A lone arginine stands out in the site studied here, the only basic residue among several aspartates and glutamates. The target is a NUDIX hydrolase from Actinomycetota, possibly just one domain of it, and the site consists of loops, some helical residues and a little strand. The binder is a nanobody, whose three binding loops are called CDR1, CDR2 and CDR3. Every structure and every effect on binding described here is a computer model's estimate, and none has been measured.

Target sequence: MRSPTDGWTTCGLGHRHWGLVGAAGLLVHRPGTNGVEVLLQHRVAWSHHGDTWGTPGGALHRHESAADGALREAGEELGLRAADLVLGVESVDDHGGWSYTTVLATPTGPLEAADLELDAESTGVAWVTLAAPGVPLHPGFERSLRTLRPLLGA

Starting nanobody sequence: QVQLVESGGGLVQTGGSLRLSCAASGRTDSIRVMGWFRQAPGKEREFVSSIYLRSGKTFYANSVKGRFTISRDNAKNTVYLQMNSLKAEDTAVYYCAAAPRGNGRLYLAEIYDYWGQGTQVTVSS

In silico complex, binder last:
């Protein structure tokens, strides 16, 4: 979905990022047999950083909180609903003039990847063991893991 | 084991309308997605439209956006394709398809497990 705040922004470090006012994503996590599992989506090859796995997310609307934006994007991309989740802490990656917020969440009950209704740009969704993902990760998500792992107890 | 039966095909003039129906029977509680594909003579089968049955979220091929509308009636286990402003290039056999999973890439025929026998749509000038 396009909004007035969709677009590229150059941050204080000279890097380009999607979203005129910032962006947010949702990191759903749960305990697993081999450590913490996170719910990641696979994006189609033609999208930005296609063929990688990352969190659902996107540009924030003007006056939209990170939590609301992350939930909206997860609903649009994966069919997740707010009632399916308990929101937790937020981790802000501030790039100077632009920021990305990861909103952590846990499921309220069983949440099966196969039951989610994906949008056209998502080609898959899976619970991924964070200690051994086994799939190529979105570069932004991969960089954020240094900050996110302590918050997940991983 | 799901059976799909299409109906509503026929002959129509350019600019006209037709409404296709696809009724599902059998183990329909396992179906998550239904859609329509079409195949013209000498061409490959191509995606037309699909719908997630639970949410009603819809998808369309660019060639039919604004002209065709997919809808569902969950009480009847039936999906419909309302085809307006028909063109000669819409002439094809239209196939209903269904899948047990909502995995995305609904434009790919390979994700659909169940197929109807097809119904002919012919658009003449």
């Amino acid at each position: 979905m396009r909004s007035p705040t969709d677009g590229w922004t150059t941050c204080g470090l000279g890097h380009r990022h999607w979203g005129l006012v910032g962006a947010a994503g949702l990191l759903v996590h749960r305990p697993g047999t081999n450590g913490v599992e996170v719910l990641l989506q696979h994006r189609v090859a033609w999208s930005h950083h296609g063929d990688t796995w990352g969190t659902p997310g996107g540009a924030l609307h003007r006056h939209e909180s990170a939590a609301d934006g992350a939930l909206r994007e997860a609903g649009e991309e994966l069919g997740l609903r707010a009632a399916d989740l308990v929101l937790g802490v937020e981790s802000v990656d501030d790039h100077g003039g632009w920021s990305y917020t990861t909103v952590l969440a846990t499921p309220t009950g069983p949440l099966e990847a196969a039951d989610l209704e994906l949008d056209a740009e998502s080609t898959g969704v899976a619970w991924v063991t964070l200690a051994a993902p086994g799939v190529p990760l979105h570069p932004g998500f991969e960089r954020s893991l240094r900050t996110l792992r302590p918050l997940l107890g991983a | 084991q799901v059976q799909l039966v299409e109906s509503g095909g026929g002959l129509v003039q350019t600019g006209g309308s037709l409404r296709l129906s696809c009724a599902a029977s059998g183990r329909t509680d396992s179906i998550r997605v239904m859609g329509w594909f079409r195949q013209a003579p000498g061409k490959e089968r191509e995606f037309v439209s699909s719908i997630y049955l639970r949410s009603g979220k819809t998808f369309y091929a660019n060639s039919v956006k604004g002209r065709f509308t997919i809808s569902r009636d969950n009480a009847k286990n039936t999906v419909y394709l309302q085809m307006n402003s028909l063109k000669a290039e819409d002439t094809a056999v239209y196939y209903c398809a269904a899948a047990p999973r909502g995995n995305g890439r609904l434009y790919l025929a390979e994700i659909y497990d169940y197929w109807g026998q097809g119904t002919q749509v012919t658009v003449s000038s």

Residues are numbered sequentially along each chain, without an antibody numbering scheme. Each variant is built on the best design so far and compared with it. Initially that is the starting nanobody, which the model cannot place on the target with confidence.

## Position 103

What happens when asparagine 103, in the binder's CDR3, is changed to glutamine? The change is predicted to be tolerated, with no real gain or loss. Glutamine carries the same amide on a side chain one carbon longer. Neither version settles into a reliable pose, so there are no contacts to compare, and the starting design stays.

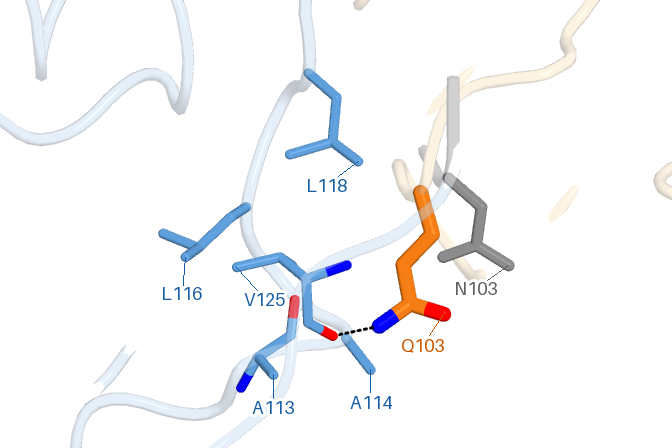
Asparagine 103 to glutamine is shown with target Ala113, Ala114, Leu116 and Leu118, with the old side chain in gray, the new one in orange and target residues in blue. These views use one predicted model apiece and draw its polar contacts as dashes; only those that persist from model to model count as bonds in the text.

## Positions 52, 57 and 102

How does the binder fare with tyrosine 52 to glutamine and lysine 57 to arginine in CDR2, plus glycine 102 to tryptophan in CDR3? The calculation disfavors this variant, and it is dropped. It removes one aromatic ring, adds another where there was no side chain, and swaps one positive group for another. The pose remains uncertain, and this result alone cannot separate the three effects.

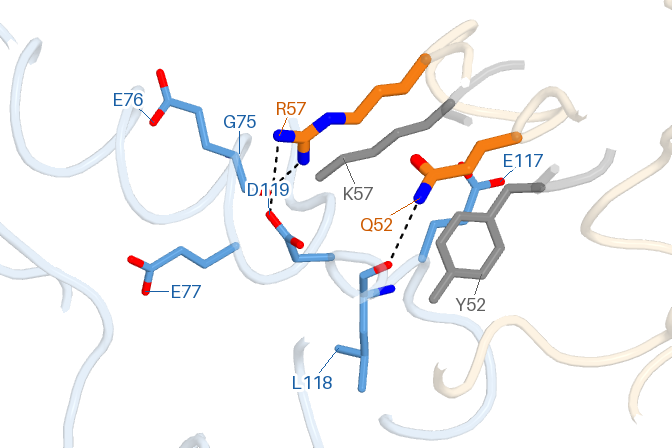
Lysine 57 to arginine and tyrosine 52 to glutamine appear with target Glu76, Glu117, Leu118 and Asp119.

## Position 105

What does changing arginine 105 to aspartate do in CDR3? It is expected to hurt, so the arginine stays. Reversing a positive charge is plausibly a poor match for a site so rich in acids, although no dependable pose is available to support that reading.

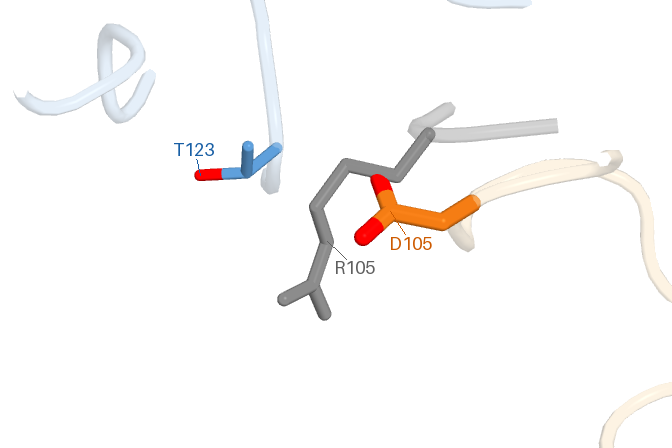
Arginine 105 to aspartate is drawn with target Thr123.

## Position 54

What is the effect of arginine 54 to tyrosine in CDR2? The change is predicted to be damaging and is not kept. A neutral ring replaces a flexible, positive side chain, which may weaken attraction to the acidic surface. The model places neither design reliably, so no particular contact can be blamed.

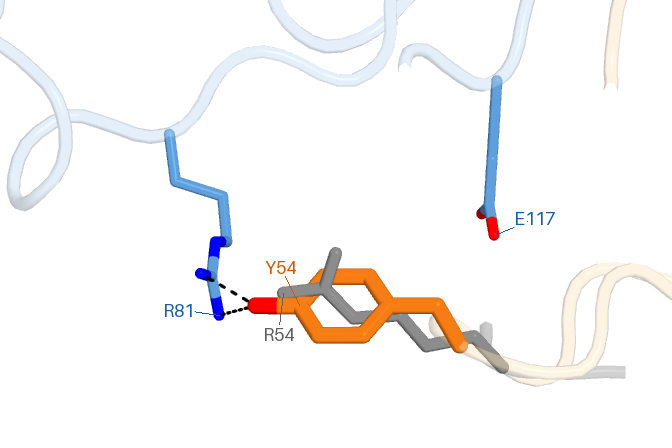
Arginine 54 to tyrosine is shown alongside target Arg81 and Glu117.

## Position 102

How does CDR3 respond to glycine 102 to phenylalanine? This variant is disfavored, and the binder still lacks a convincing pose. As with the earlier tryptophan, a large ring replaces the most flexible residue, but here the change is made alone. The loop may need the room or backbone freedom that glycine provides, and Gly102 is retained.

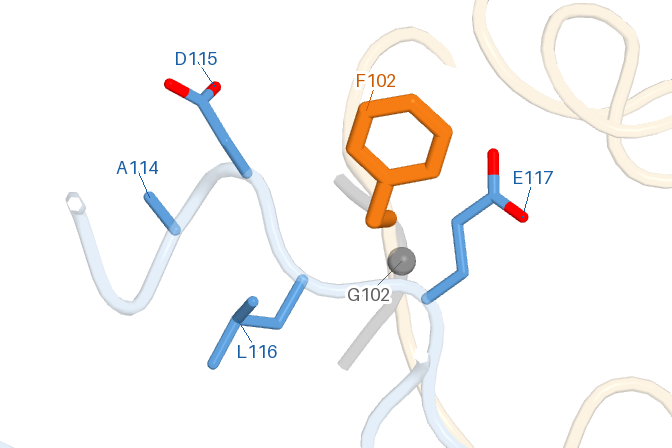
Glycine 102 to phenylalanine appears with target Ala114, Asp115, Leu116 and Glu117.

## Positions 59, 102 and 104

What comes of phenylalanine 59 to tryptophan in CDR2, together with glycine 102 to isoleucine and glycine 104 to leucine in CDR3? The combination is expected to hurt and is set aside. All three changes add hydrophobic bulk, and two could restrict how CDR3 bends. There are no trustworthy contacts to show which matters most.

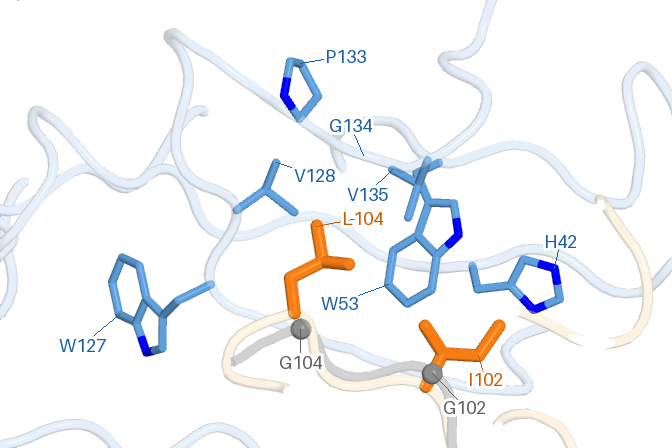
Glycine 104 to leucine and glycine 102 to isoleucine are shown with target His42, Trp53, Trp127 and Val128, with the old binder laid onto the new pose.

## Positions 55, 59 and 104

What if the binder takes serine 55 to glycine, phenylalanine 59 to leucine and glycine 104 to alanine? The calculation disfavors the set, so none is carried forward. CDR2 loses a hydroxyl and an aromatic ring, while CDR3 gains a methyl group. With the binder's placement still unresolved, the cause remains open.

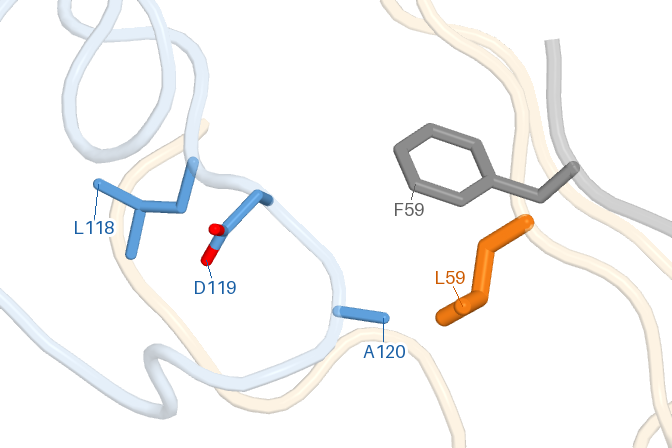
Phenylalanine 59 to leucine is drawn with target Leu118, Asp119 and Ala120.

## Position 104

What does glycine 104 to alanine do by itself? It is predicted to be damaging, and the starting design remains the best design so far. No reliable contacts explain this, but all three variants that replace the binder's Gly104 have lost ground. One possibility is that CDR3 turns here in a way that even a methyl group hinders.

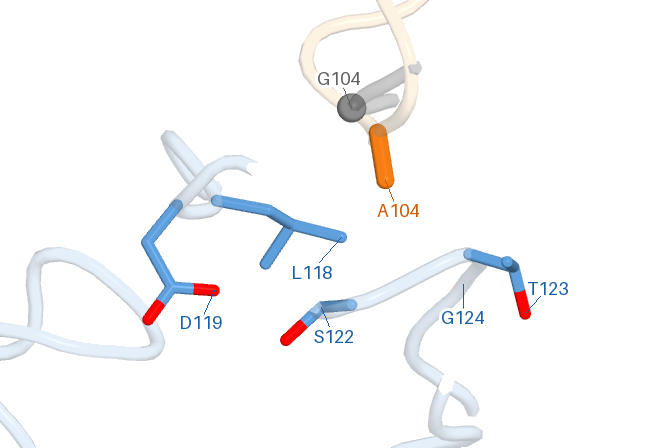
Glycine 104 to alanine is shown with target Leu118, Asp119, Ser122 and Thr123.

## Position 57

What does lysine 57 to arginine do by itself? The change is expected to help greatly, and this variant becomes the best design so far. The model now finds a credible pose, in which the binder's Arg57 forms a salt bridge with target Asp119 and a hydrogen bond to the backbone of target Glu76.

Lysine is also positive, so charge alone does not account for the gain. Arginine's longer side chain ends in a flat guanidinium group with several hydrogen bond donors, which probably lets it link these two separate stretches of the target. The same change was part of a disfavored variant earlier, suggesting that Gln52, Trp102 or both canceled its benefit.

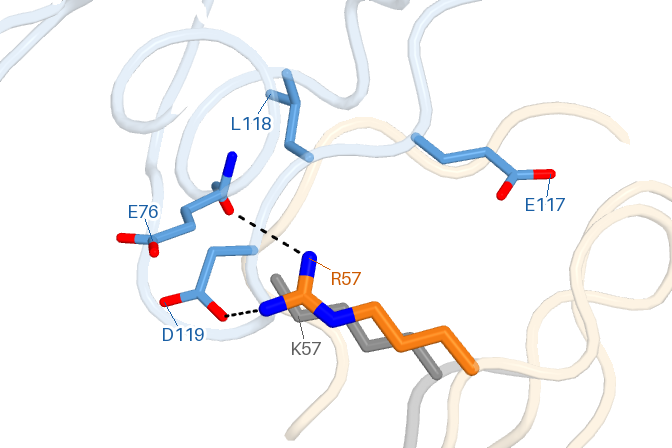
Lysine 57 to arginine appears with target Glu76, Glu117, Leu118 and Asp119.

## Positions 58, 103 and 107

With Arg57 in place, what follows from threonine 58 to alanine in CDR2, plus asparagine 103 to serine and tyrosine 107 to glutamate in CDR3? This variant is strongly disfavored and is discarded. The model can no longer place the binder with any assurance.

Beforehand, the binder's Thr58 makes no consistent contact, Asn103 only grazes target Ala113, Ala114, Leu116, Leu118 and Ser122, and Tyr107 rests against target Glu121. A glutamate at 107 would put two negative charges together, which makes it a reasonable suspect, though it is not tested alone.

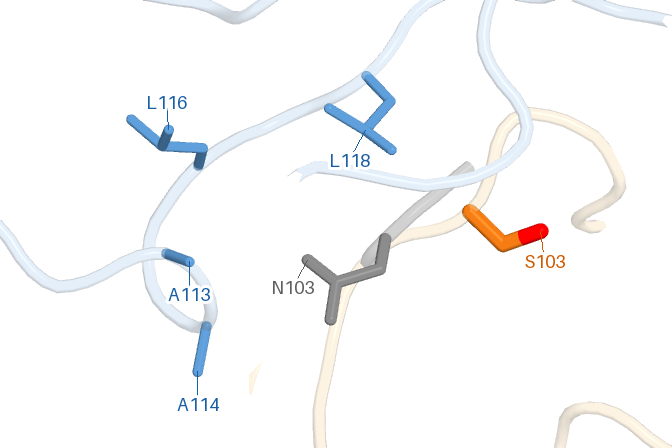
Asparagine 103 to serine is drawn with target Ala113, Ala114, Leu116 and Leu118.

## Position 107

How does tyrosine 107 to serine affect the binder? It is predicted to be very damaging, so the tyrosine stays. The ring lies against target Glu121, and with serine the whole pose becomes uncertain. Serine keeps a hydroxyl and adds no charge, so the loss probably reflects missing nonpolar bulk.

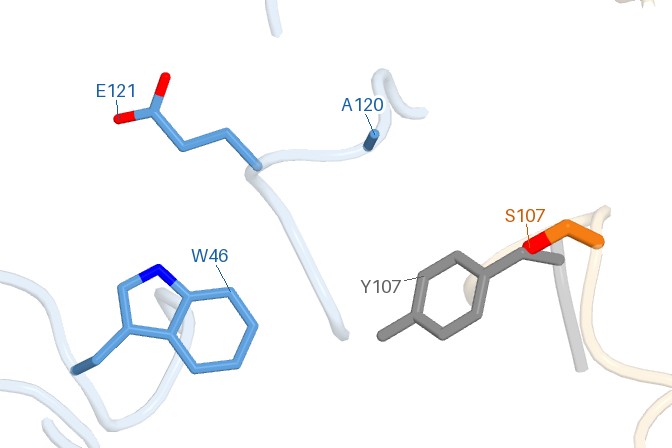
Tyrosine 107 to serine is shown with target Trp46, Ala120 and Glu121.

## Position 52

What happens with tyrosine 52 to arginine in CDR2? The change is expected to hurt badly and is rejected. The binder's Tyr52 sits against target Glu117 and Leu118 and hydrogen bonds to the Leu118 backbone, whereas the arginine variant has no dependable pose. Even beside an acid, this position seems to depend on a rigid ring with a well-placed polar tip, which a positive charge does not replace.

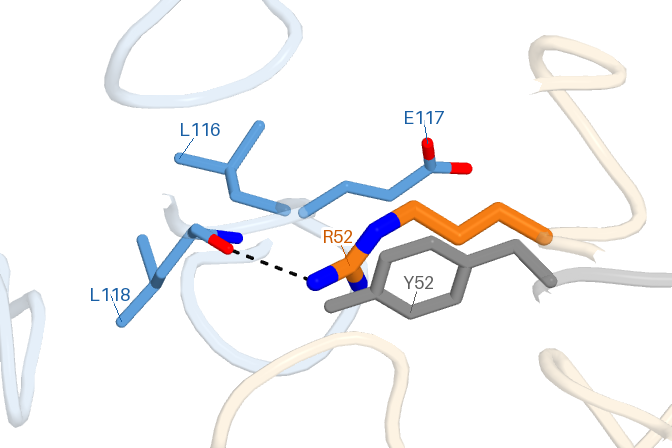
Tyrosine 52 to arginine appears with target Leu116, Glu117 and Leu118.

## Position 32

What is the result of arginine 32 to tyrosine in CDR1? The calculation disfavors it, and Arg32 is kept. The arginine both lies against target Asp115 and forms a salt bridge with it. Tyrosine preserves the packing but cannot pair charges, so the missing salt bridge is the likely cost.

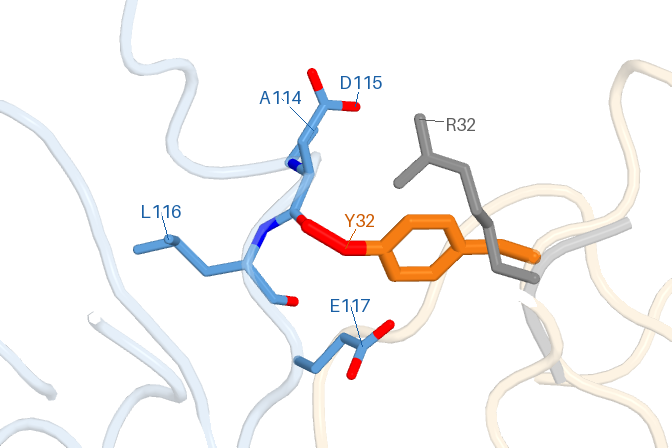
Arginine 32 to tyrosine is drawn with target Ala114, Asp115, Leu116 and Glu117.

## Position 59

How does the binder respond to phenylalanine 59 to methionine? The calculation strongly disfavors the change, which is not adopted. The binder's Phe59 covers target Asp119 and Ala120, and with methionine the model loses confidence in the pose. Both side chains are hydrophobic, so the ring's particular size and flat shape probably matter. That fits the earlier disfavored variants with leucine or tryptophan here, although those carried other changes too.

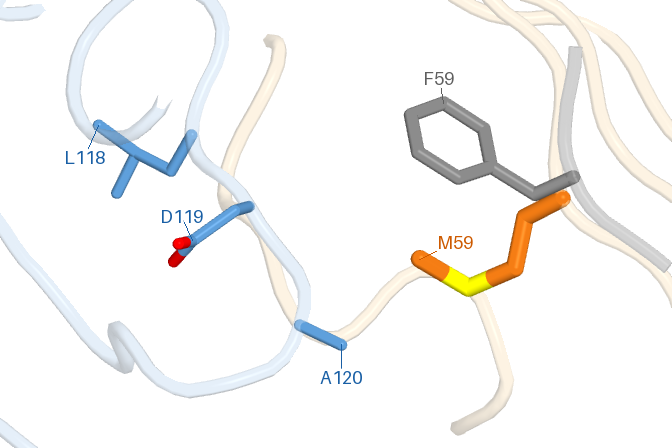
Phenylalanine 59 to methionine is shown with target Leu118, Asp119 and Ala120.

## Positions 58, 103 and 107 again

What follows from threonine 58 to alanine, asparagine 103 to glutamine and tyrosine 107 to leucine? Together they are predicted to be advantageous, and all three join Arg57 in the best design so far. The binder's Ala58, like the threonine, has no consistent target contact. Gln103 lightly brushes target Leu118 and Ser122, and Leu107 takes over the tyrosine's packing against target Glu121.

These contacts do not explain the gain, and no single change can be credited. They do suggest that position 107 can work without an aromatic ring, provided it keeps the nonpolar bulk that serine lacks and avoids glutamate's charge.

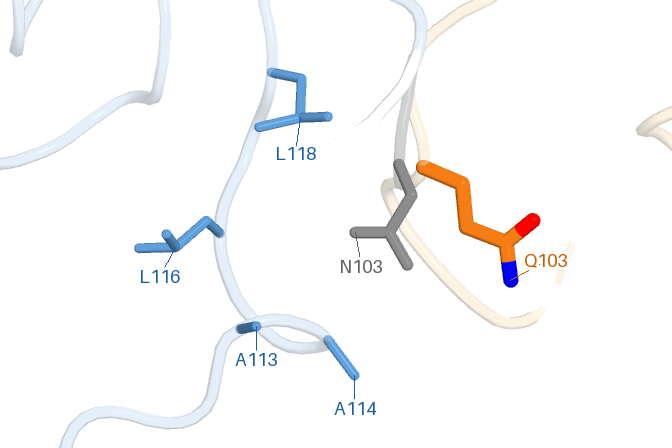
Asparagine 103 to glutamine appears with target Ala113, Ala114, Leu116 and Leu118.

## Position 55

What does serine 55 to arginine do in CDR2? It is expected to help, and this variant becomes the best design so far. The serine hydrogen bonds to target Glu117. Arg55 still bonds to that residue through its backbone, lies against both Glu117 and Arg81, and reaches target Asp84 to form a salt bridge.

Nearby, the binder's Arg57 gains packing on target Glu117 and a hydrogen bond to its backbone, while the binder's Arg54 loses a salt bridge with Glu117. The new contacts apparently outweigh both that loss and the closeness of Arg55 to the like charge of target Arg81.

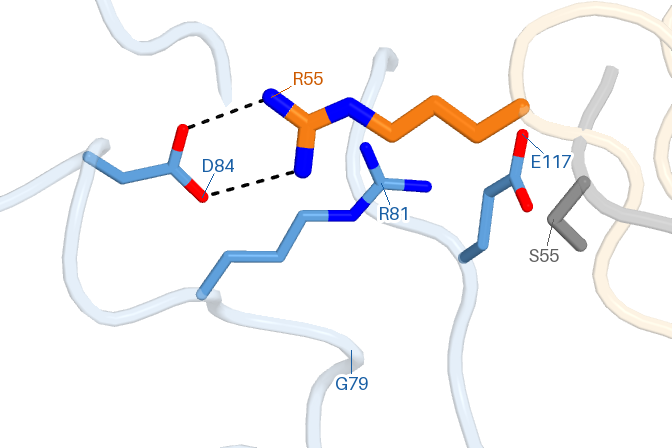
Serine 55 to arginine is drawn with target Gly79, Arg81, Asp84 and Glu117.

## Positions 52, 54 and 106

How does the binder fare with tyrosine 52 to leucine and arginine 54 to serine in CDR2, plus leucine 106 to threonine in CDR3? The set is predicted to be highly damaging and is dropped. No reliable pose survives.

All three original residues touch the target. Tyr52 packs and hydrogen bonds at target Leu118, Arg54 rests on target Asp115, and Leu106 lies against target Ala120 while their backbones share a hydrogen bond. Each replacement is smaller and could weaken the packing, but their shares of the loss cannot be separated.

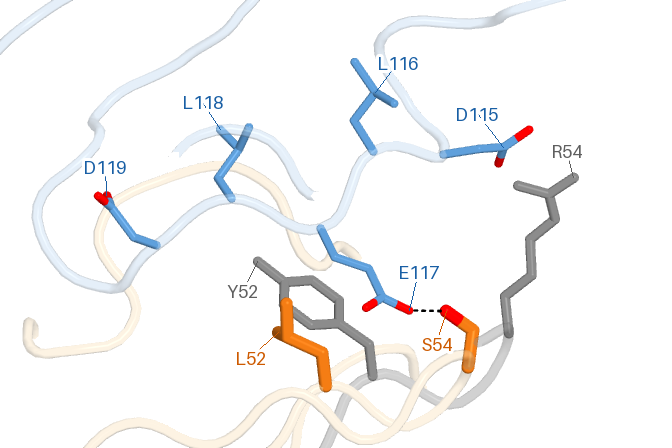
Tyrosine 52 to leucine and arginine 54 to serine are shown with target Asp115, Leu116, Glu117, Leu118 and Asp119.

## What the predictions favor

The best design overall carries serine 55 to arginine, lysine 57 to arginine, threonine 58 to alanine, asparagine 103 to glutamine and tyrosine 107 to leucine. The calculation favors it greatly over the start, though with only moderate confidence in its interface.

Final nanobody sequence: QVQLVESGGGLVQTGGSLRLSCAASGRTDSIRVMGWFRQAPGKEREFVSSIYLRRGRAFYANSVKGRFTISRDNAKNTVYLQMNSLKAEDTAVYYCAAAPRGQGRLLLAEIYDYWGQGTQVTVSS

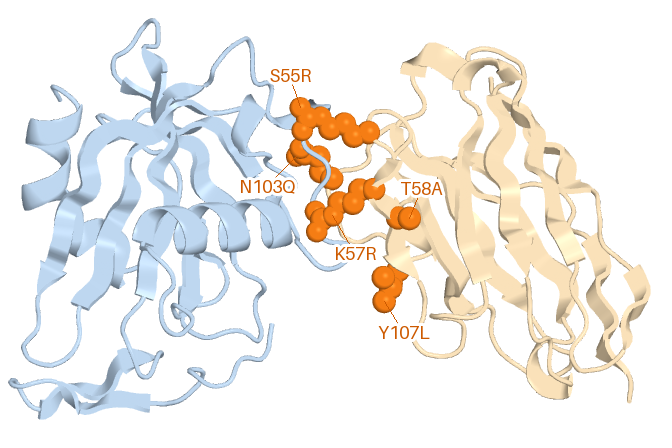
The whole final complex is shown with the target in pale blue, the binder in pale orange and the side chains that differ from the start as orange spheres.

The modeled interface centers on the target's stretch from Ala113 to Thr123, and the predictions favor arginines that reach the acids and backbone in and around it. The binder's Arg57, which brings the largest gain, bonds to the backbones of target Glu76 and Glu117 in the final model, where its earlier salt bridge to Asp119 no longer appears. Arg55 pairs with target Asp84 and Arg32 with target Asp115, against which Arg54 also rests.

The predictions also favor packing side chains of the appropriate shape: tyrosine at binder position 52 against target Glu117 and Leu118, phenylalanine at 59 against Asp119 and Ala120, and a bulky residue such as leucine at 107 against Glu121. In CDR3, Gln103 bonds to the backbone of target Ala113, and the backbones of Arg105 and Leu106 bond to the target's backbone at Ala120, with Arg105 also reaching Ser122.

The predictions argue against putting acids in CDR3, trading Arg32 or Arg54 for tyrosine, replacing the rings at 52 and 59, or shrinking 107 to serine. They also disfavor replacing Gly102 and Gly104, though that evidence comes from designs with uncertain poses. Positive charge is favored where it can reach a partner, but not at the expense of the tyrosine at 52.